The target is a putative Lrp-like transcriptional regulator from Snodgrassella.

Target sequence: MIERFTVAEHYPSEQFITIYMDNSRFAEFEQLVSSFAAVQAIYKITGDGCYFIHASFAVQELEQFLQQITLYARYKVNHSLRKVL

Starting minibinder sequence: MNDEDSFFARLDAGKQARMARYILEQVRDQVLEILDEMPGISEEELLVMVWSLFMNELQDQGIRVSPRHGFRVFRRVYRRFLRDVREEHRRRQ

All complexes described here were modeled, and all binding outcomes are predictions drawn from those models rather than measurements.

## Step 1: E33M

After E33M, the binder showed about the same predicted affinity as the starting design, which remained the parent sequence. Methionine in the binder's helix 2 lay against target Leu81 just as glutamate had, so a more hydrophobic side chain apparently added little. Elsewhere, binder Met49 reached target Leu81, and binder Arg68 lost its salt bridge to target Glu63.

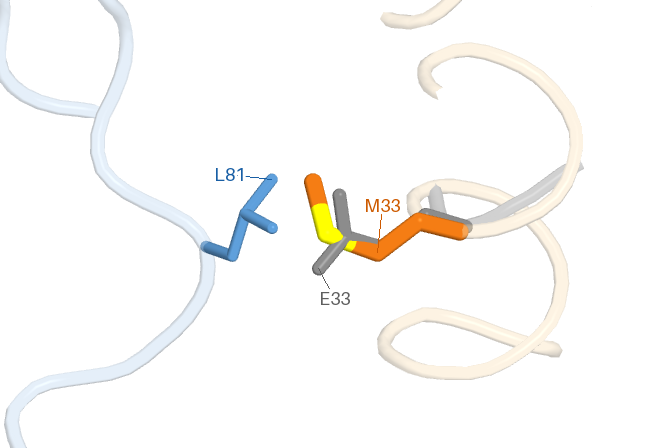
E33M beside target Leu81, with the old side chain in gray, the new one in orange and target residues in blue. In every panel, a dashed line is a polar contact in that particular model; only those that persist from model to model count as bonds in the text.

## Step 2: G70S

Relative to the parent sequence, G70S made the predicted interaction stronger, and it was carried forward. Neither residue at this helix 4 position made steady contact with the target. Binder Met55 replaced Trp51 against target Leu66, and binder Pro67 left target Tyr75. These shifts do not clearly explain the gain; replacing a flexible glycine may have steadied the helix.

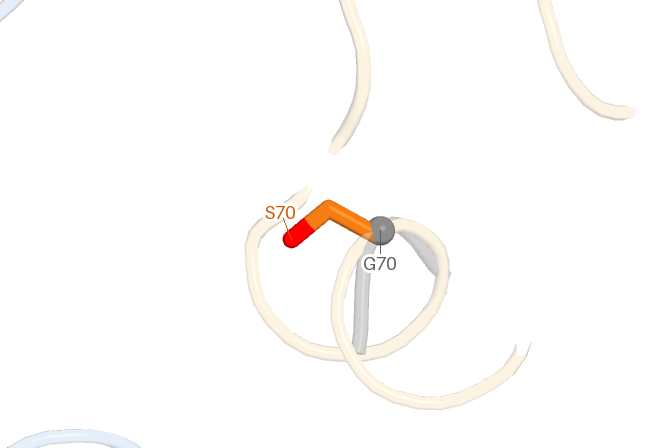
G70S, with no target residue close enough to be drawn.

## Step 3: E37M

E37M made predicted binding essentially no different and was not kept. In helix 2, methionine preserved the glutamate's contact with target Leu81 but could not form its salt bridge with target Arg82. Binder Glu33 and Ile34 also left target Leu81, while binder Leu47 met target Val59. The salt bridge therefore seemed dispensable, or at least easily compensated.

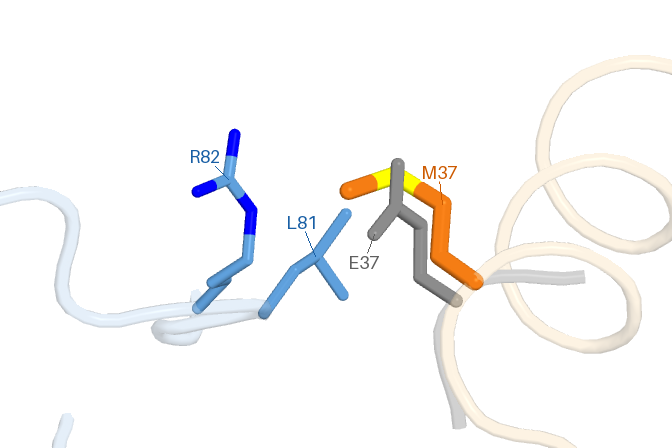
E37M with target Leu81 and Arg82.

## Step 4: E44V/P67N

Taken as a pair, E44V/P67N appeared to disfavor binding strongly in the model, so the parent sequence stood. In helix 3, binder Val44 only grazed target Val59, where glutamate had rested. In helix 4, Asn67 exchanged proline's contacts with target Leu66 and Gln67 for a hydrogen bond to target Tyr75. Binder Val48 also lost target His79, and binder Trp51 lost target Leu62 and Glu63. The loosened packing may explain the drop, but neither substitution was tested alone.

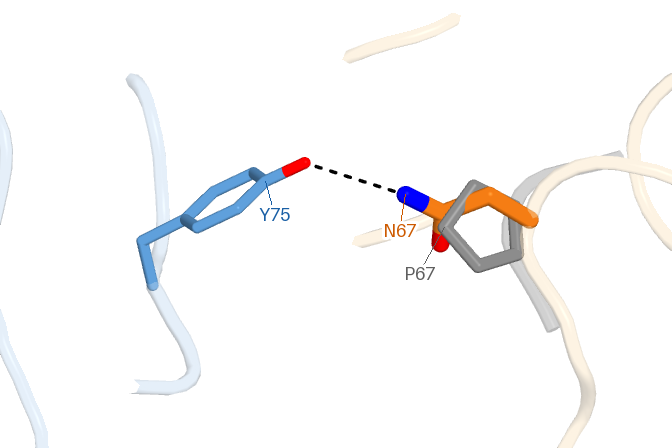
P67N with target Tyr75, the old binder laid onto the new pose.

## Step 5: M38F/M55F

Put simply, M38F/M55F was predicted to make the binder stick far less tightly, and it was discarded. Binder Met38, in a loop, had touched target Leu81, and binder Met55, in helix 3, had touched target Leu66. The variant could not be placed reliably on the target, leaving no new contacts to interpret. A rigid ring may have fitted poorly where a flexible methionine had sat, at either site or both.

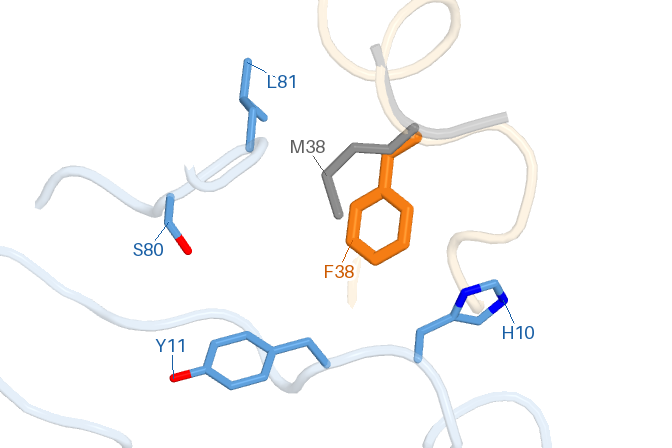
M38F with target His10, Tyr11, Ser80 and Leu81.

## Step 6: W51F

The binder with W51F was predicted to outbind the parent sequence and took its place. Tryptophan in helix 3 had leaned on target Leu62 and Glu63, whereas phenylalanine met Val59 and Glu63. Binder Leu47, Val48 and Met55 gained contacts with target Val59, Leu62 and Tyr75, respectively, suggesting that the smaller ring let the helix settle against this largely nonpolar surface. The gain came although binder Glu33 left target Leu81, binder Glu44 left target Val59, and binder Asp60 lost its salt bridge to target Lys76.

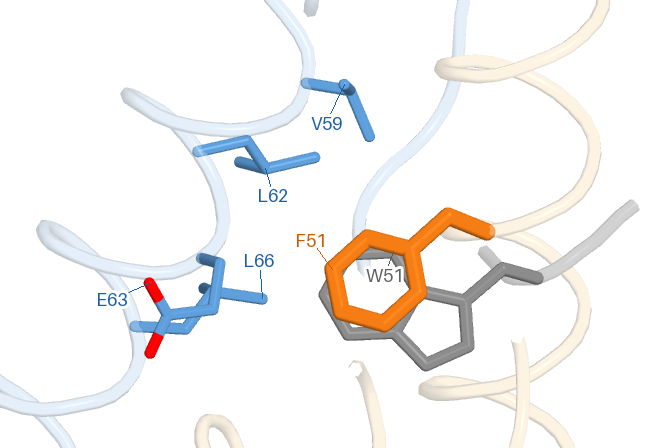
W51F with target Val59, Leu62, Glu63 and Leu66.

## Step 7: V48L

After V48L, the binder showed a loss in predicted affinity, and valine was retained. Leucine in helix 3 kept valine's contacts with target Val59, Leu62 and His79 and added Ala58. However, binder Leu47 and Phe51 both came away from target Val59. The longer side chain probably extended its own reach at its neighbors' expense.

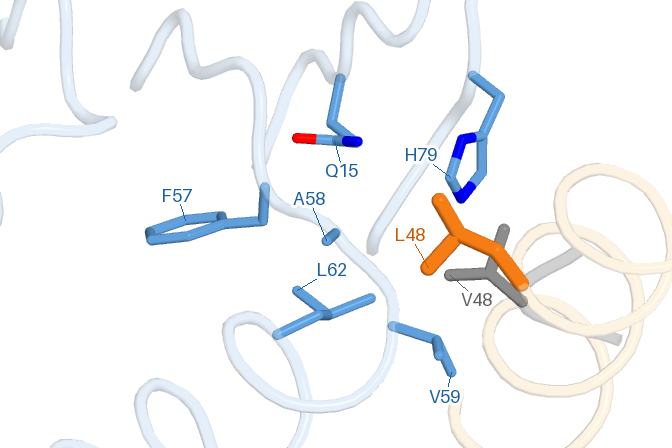
V48L among target residues including Ala58, Val59, Leu62 and His79.

## Step 8: P67M/R68N

Relative to the parent sequence, P67M/R68N made the predicted interaction far weaker and was dropped. In helix 4, methionine kept proline's contacts with target Leu66 and Gln67 but not Thr70. Asparagine hydrogen-bonded to target Gln67, which arginine had held through packing and a backbone hydrogen bond. The binder shifted, gaining contacts through its Glu33, Met38 and Glu44, while its Leu47 left target Val59 and its Val48 left target Leu62 and His79. That looked like a poor trade, though it cannot be assigned to either substitution.

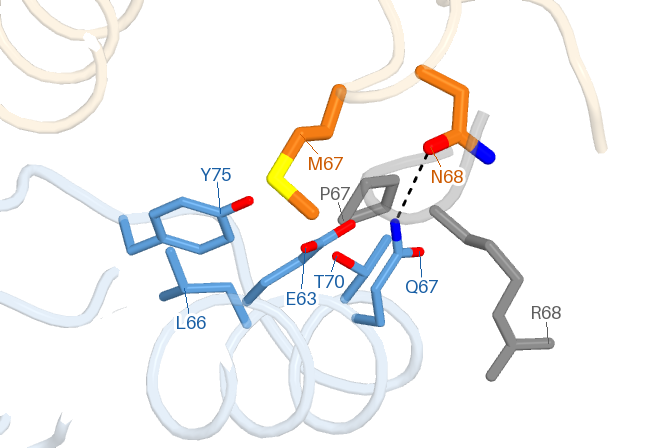
P67M/R68N with target Glu63, Leu66, Gln67, Thr70 and Tyr75.

## Step 9: I34V

I34V made no real difference to predicted binding and was not adopted. Isoleucine in helix 2 had only brushed target Leu81, whereas valine sat against it. With no other contacts changing, closer packing at this spot seemed to be worth little.

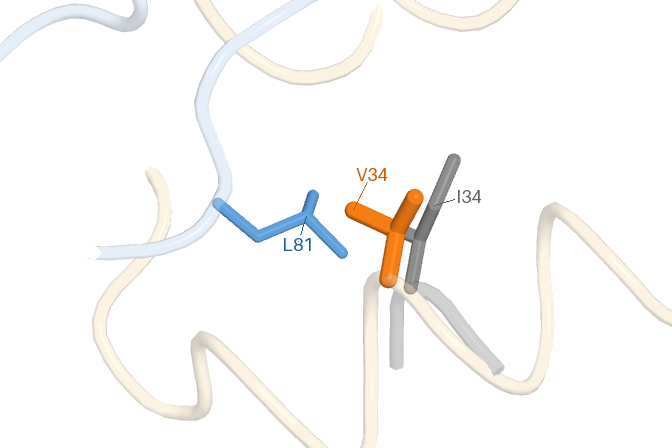
I34V beside target Leu81.

## Step 10: E45N/S52D

Taken together, E45N/S52D appeared to disfavor modeled binding heavily, and neither helix 3 substitution was kept. Binder Glu45 had skimmed target Pro12 and Ser13, while asparagine lay against target Tyr11. Binder Asp52 kept serine's contact with target Val77 and hydrogen bond to target His79, and also pressed against that histidine. Yet the binder moved, separating its Leu47 from target Val59 and its Val48 from target Leu62 and His79, despite new contacts through its Glu33 and Gln59. Burying a charge in place of serine may have been costly, but that effect was not isolated.

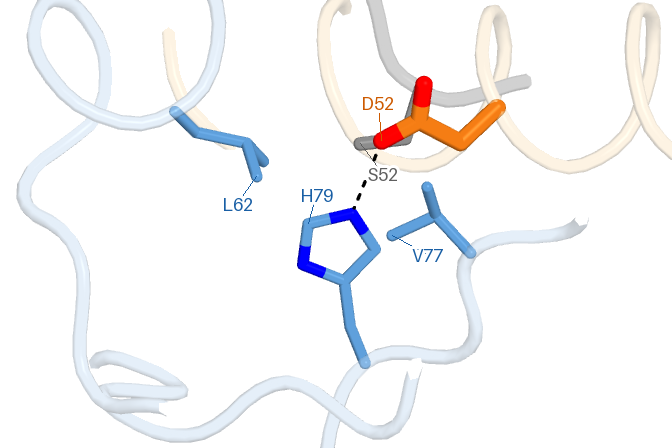
S52D with target Leu62, Val77 and His79.

## Step 11: I34V/M49I

I34V/M49I was predicted to leave the binder sticking much as before, so the parent sequence stayed. Binder Val34 again closed onto target Leu81. In helix 3, isoleucine kept methionine's contact with target His79 but no longer reached Leu81. Since I34V alone had been neutral, M49I was probably close to neutral too.

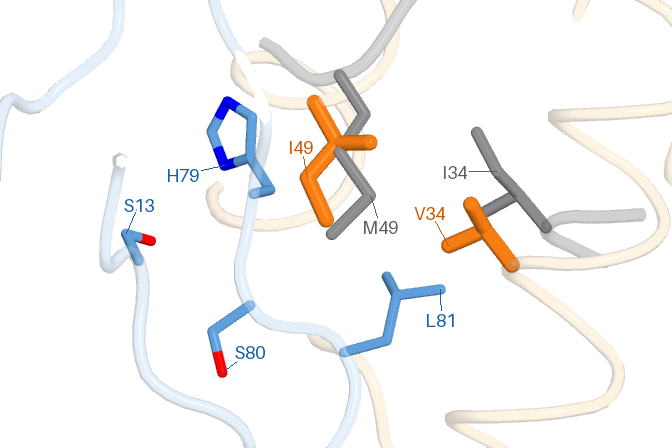
I34V/M49I with target Ser13, His79, Ser80 and Leu81.

## Step 12: G40E

The binder with G40E roughly matched the parent sequence in predicted affinity and did not replace it. Neither glycine nor glutamate at this loop position touched the target consistently, so the added charge presumably faced solvent.

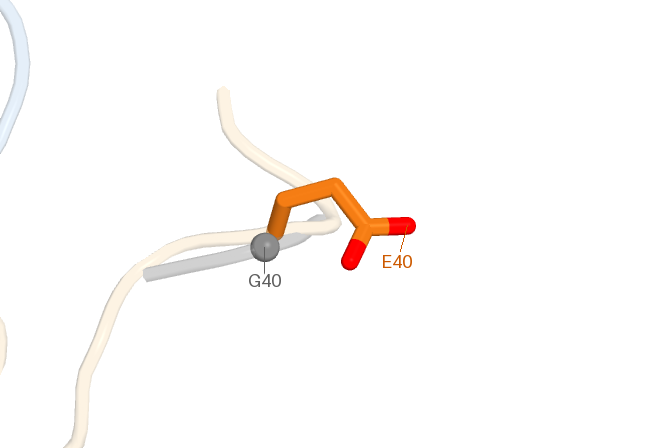
G40E, with no target residue near enough to show.

## Step 13: P67H

After P67H, the binder showed a large loss in predicted affinity, and proline stayed. Proline had nestled against target Leu66, Gln67 and Thr70. Histidine instead lay against target Glu63 and hydrogen-bonded to it and to target Tyr75. The binder shifted, its Leu47 again leaving target Val59 and its Val48 leaving target Leu62 and His79, while its Glu33, Glu44 and Gln59 found new contacts. This lone substitution suggested that proline's compact shape helped seat the whole binder, a role that added hydrogen bonds did not replace.

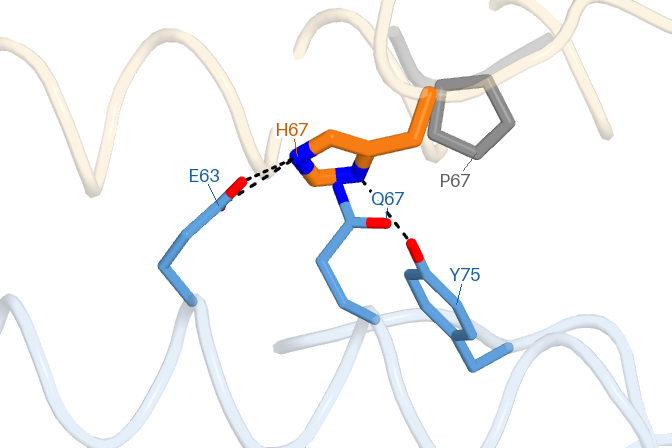
P67H with target Glu63, Gln67 and Tyr75, the old binder laid onto the new pose.

## Step 14: M38Q

Relative to the parent sequence, M38Q made the predicted interaction neither stronger nor weaker and was set aside. This loop residue exchanged nonpolar contact with target Leu81 for a hydrogen bond to that residue's backbone. The site apparently accepted a flexible side chain of similar length, whether polar or not.

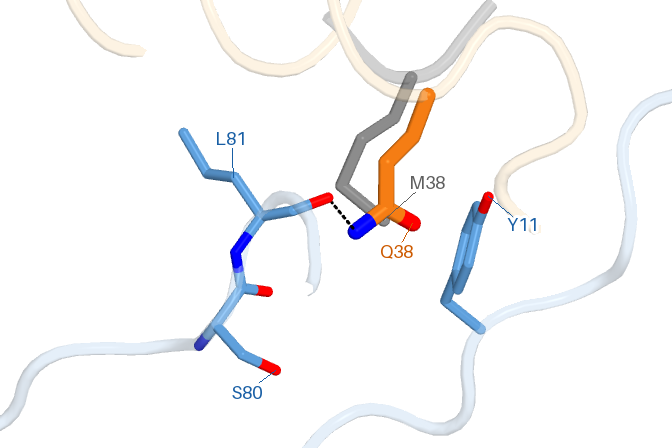
M38Q with target Tyr11, Ser80 and Leu81.

## Step 15: D29R

D29R left predicted binding about the same and was not carried forward. Neither residue at this helix 2 position had a lasting target contact, which probably explains why reversing the charge mattered so little. Binder Glu45 gained a contact with target Ser13, without evident benefit.

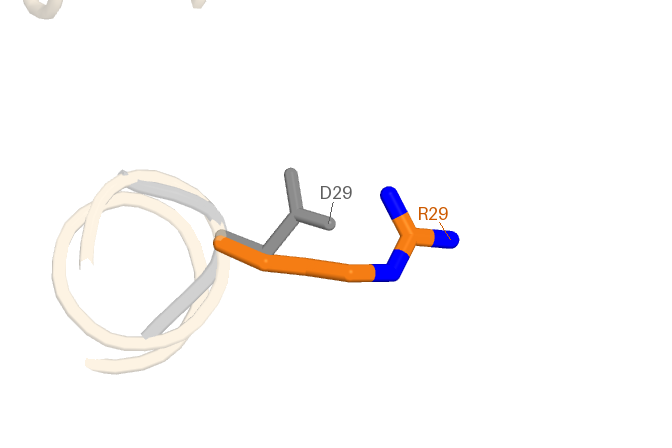
D29R, with no target residue within drawing distance.

## Step 16: F71L/F74L

Taken as a pair, F71L/F74L appeared to favor binding in the model, and both helix 4 substitutions entered the parent sequence. Binder Leu71 kept phenylalanine's contacts with target Val59 and Glu63 but not Gln60, while position 74 had no steady target contact before or after. Farther away, binder Glu33 regained target Leu81, and the binder's loop engaged target Tyr11 through Met38 and a backbone hydrogen bond from Pro39. Binder Met55 left target Leu66 and Tyr75, and binder Pro67 left target Thr70. Less bulk may have let the helices reseat, but the share of each substitution is unknown.

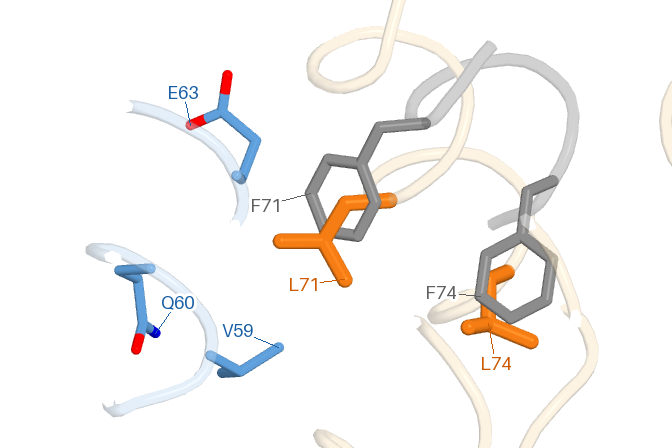
F71L/F74L with target Val59, Gln60 and Glu63.

## Step 17: L47F

Put simply, L47F was predicted to make the binder stick less tightly, and it was rejected. Both side chains in helix 3 rested on target Val59. With phenylalanine, however, binder Pro39 and Ile41 lost target Tyr11, and binder Glu45 lost its hydrogen bond to target His10. Binder Met55 regained target Tyr75 and binder Arg68 added a backbone hydrogen bond to target Glu63, apparently without compensating. The larger ring may have levered the binder away from the target's His10–Tyr11 loop.

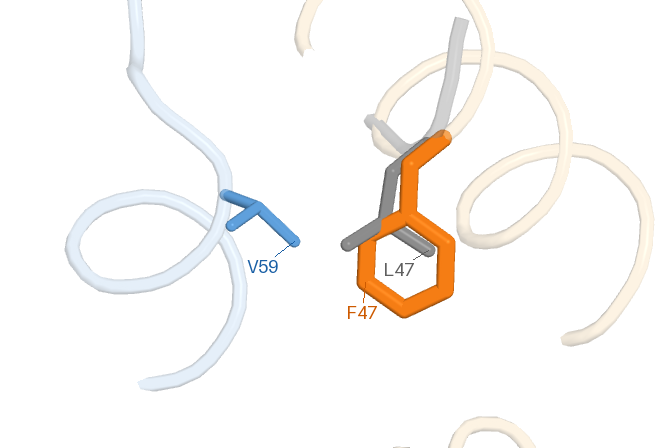
L47F beside target Val59.

## The resulting design

The best design came from step 16. It carried W51F/G70S/F71L/F74L and was predicted to bind far better than the start, with a confidently modeled interface.

Final sequence: MNDEDSFFARLDAGKQARMARYILEQVRDQVLEILDEMPGISEEELLVMVFSLFMNELQDQGIRVSPRHSLRVLRRVYRRFLRDVREEHRRRQ

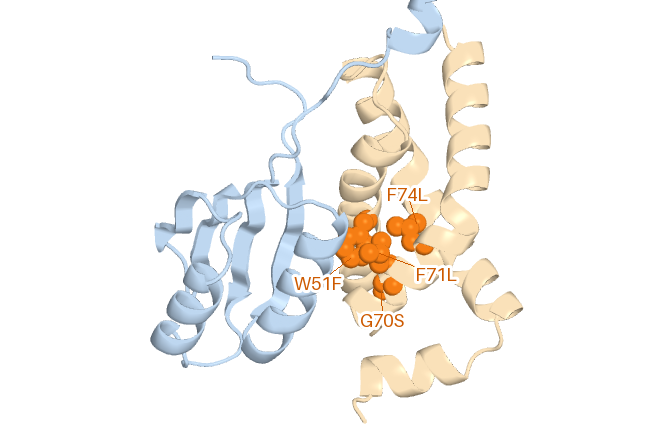
The whole final complex, with the target in pale blue, the binder in pale orange and side chains that differ from the start as orange spheres.

## What this target wants from a binder

The predictions favored moderately sized hydrophobic side chains against the target helix bearing Val59, Leu62 and Glu63, supplied by binder Leu47, Val48, Phe51 and Leu71. The smaller option did better at each of positions 47, 48 and 51, as did the paired leucines at 71 and 74. Away from direct contact, serine was preferred to glycine at binder position 70.

The models also favored binder Pro67 against target Leu66 and Gln67. Every variant replacing it fared far worse, although only histidine was tested alone. Each of those variants, like E45N/S52D, separated binder Val48 from target His79, making that contact a useful sign of favorable seating.

Polar side chains carried the neighboring surface in the final model. Binder Ser52 hydrogen-bonded to target His79, binder Asn56 and Gln59 to the backbone of target Val77 and Tyr75, and binder Glu45 to target His10 and Tyr11. Contacts around target Leu81 were more forgiving: substitutions at binder positions 33, 34, 37 and 49, and glutamine at 38, changed little, as did new charges at 29 and 40.

The predictions argued against enlarging binder positions 47 or 48, replacing Pro67, or introducing the pairs M38F/M55F or E45N/S52D. They gave no reward for a new contact that came at the cost of the packing around target Val59, Leu62 and His79.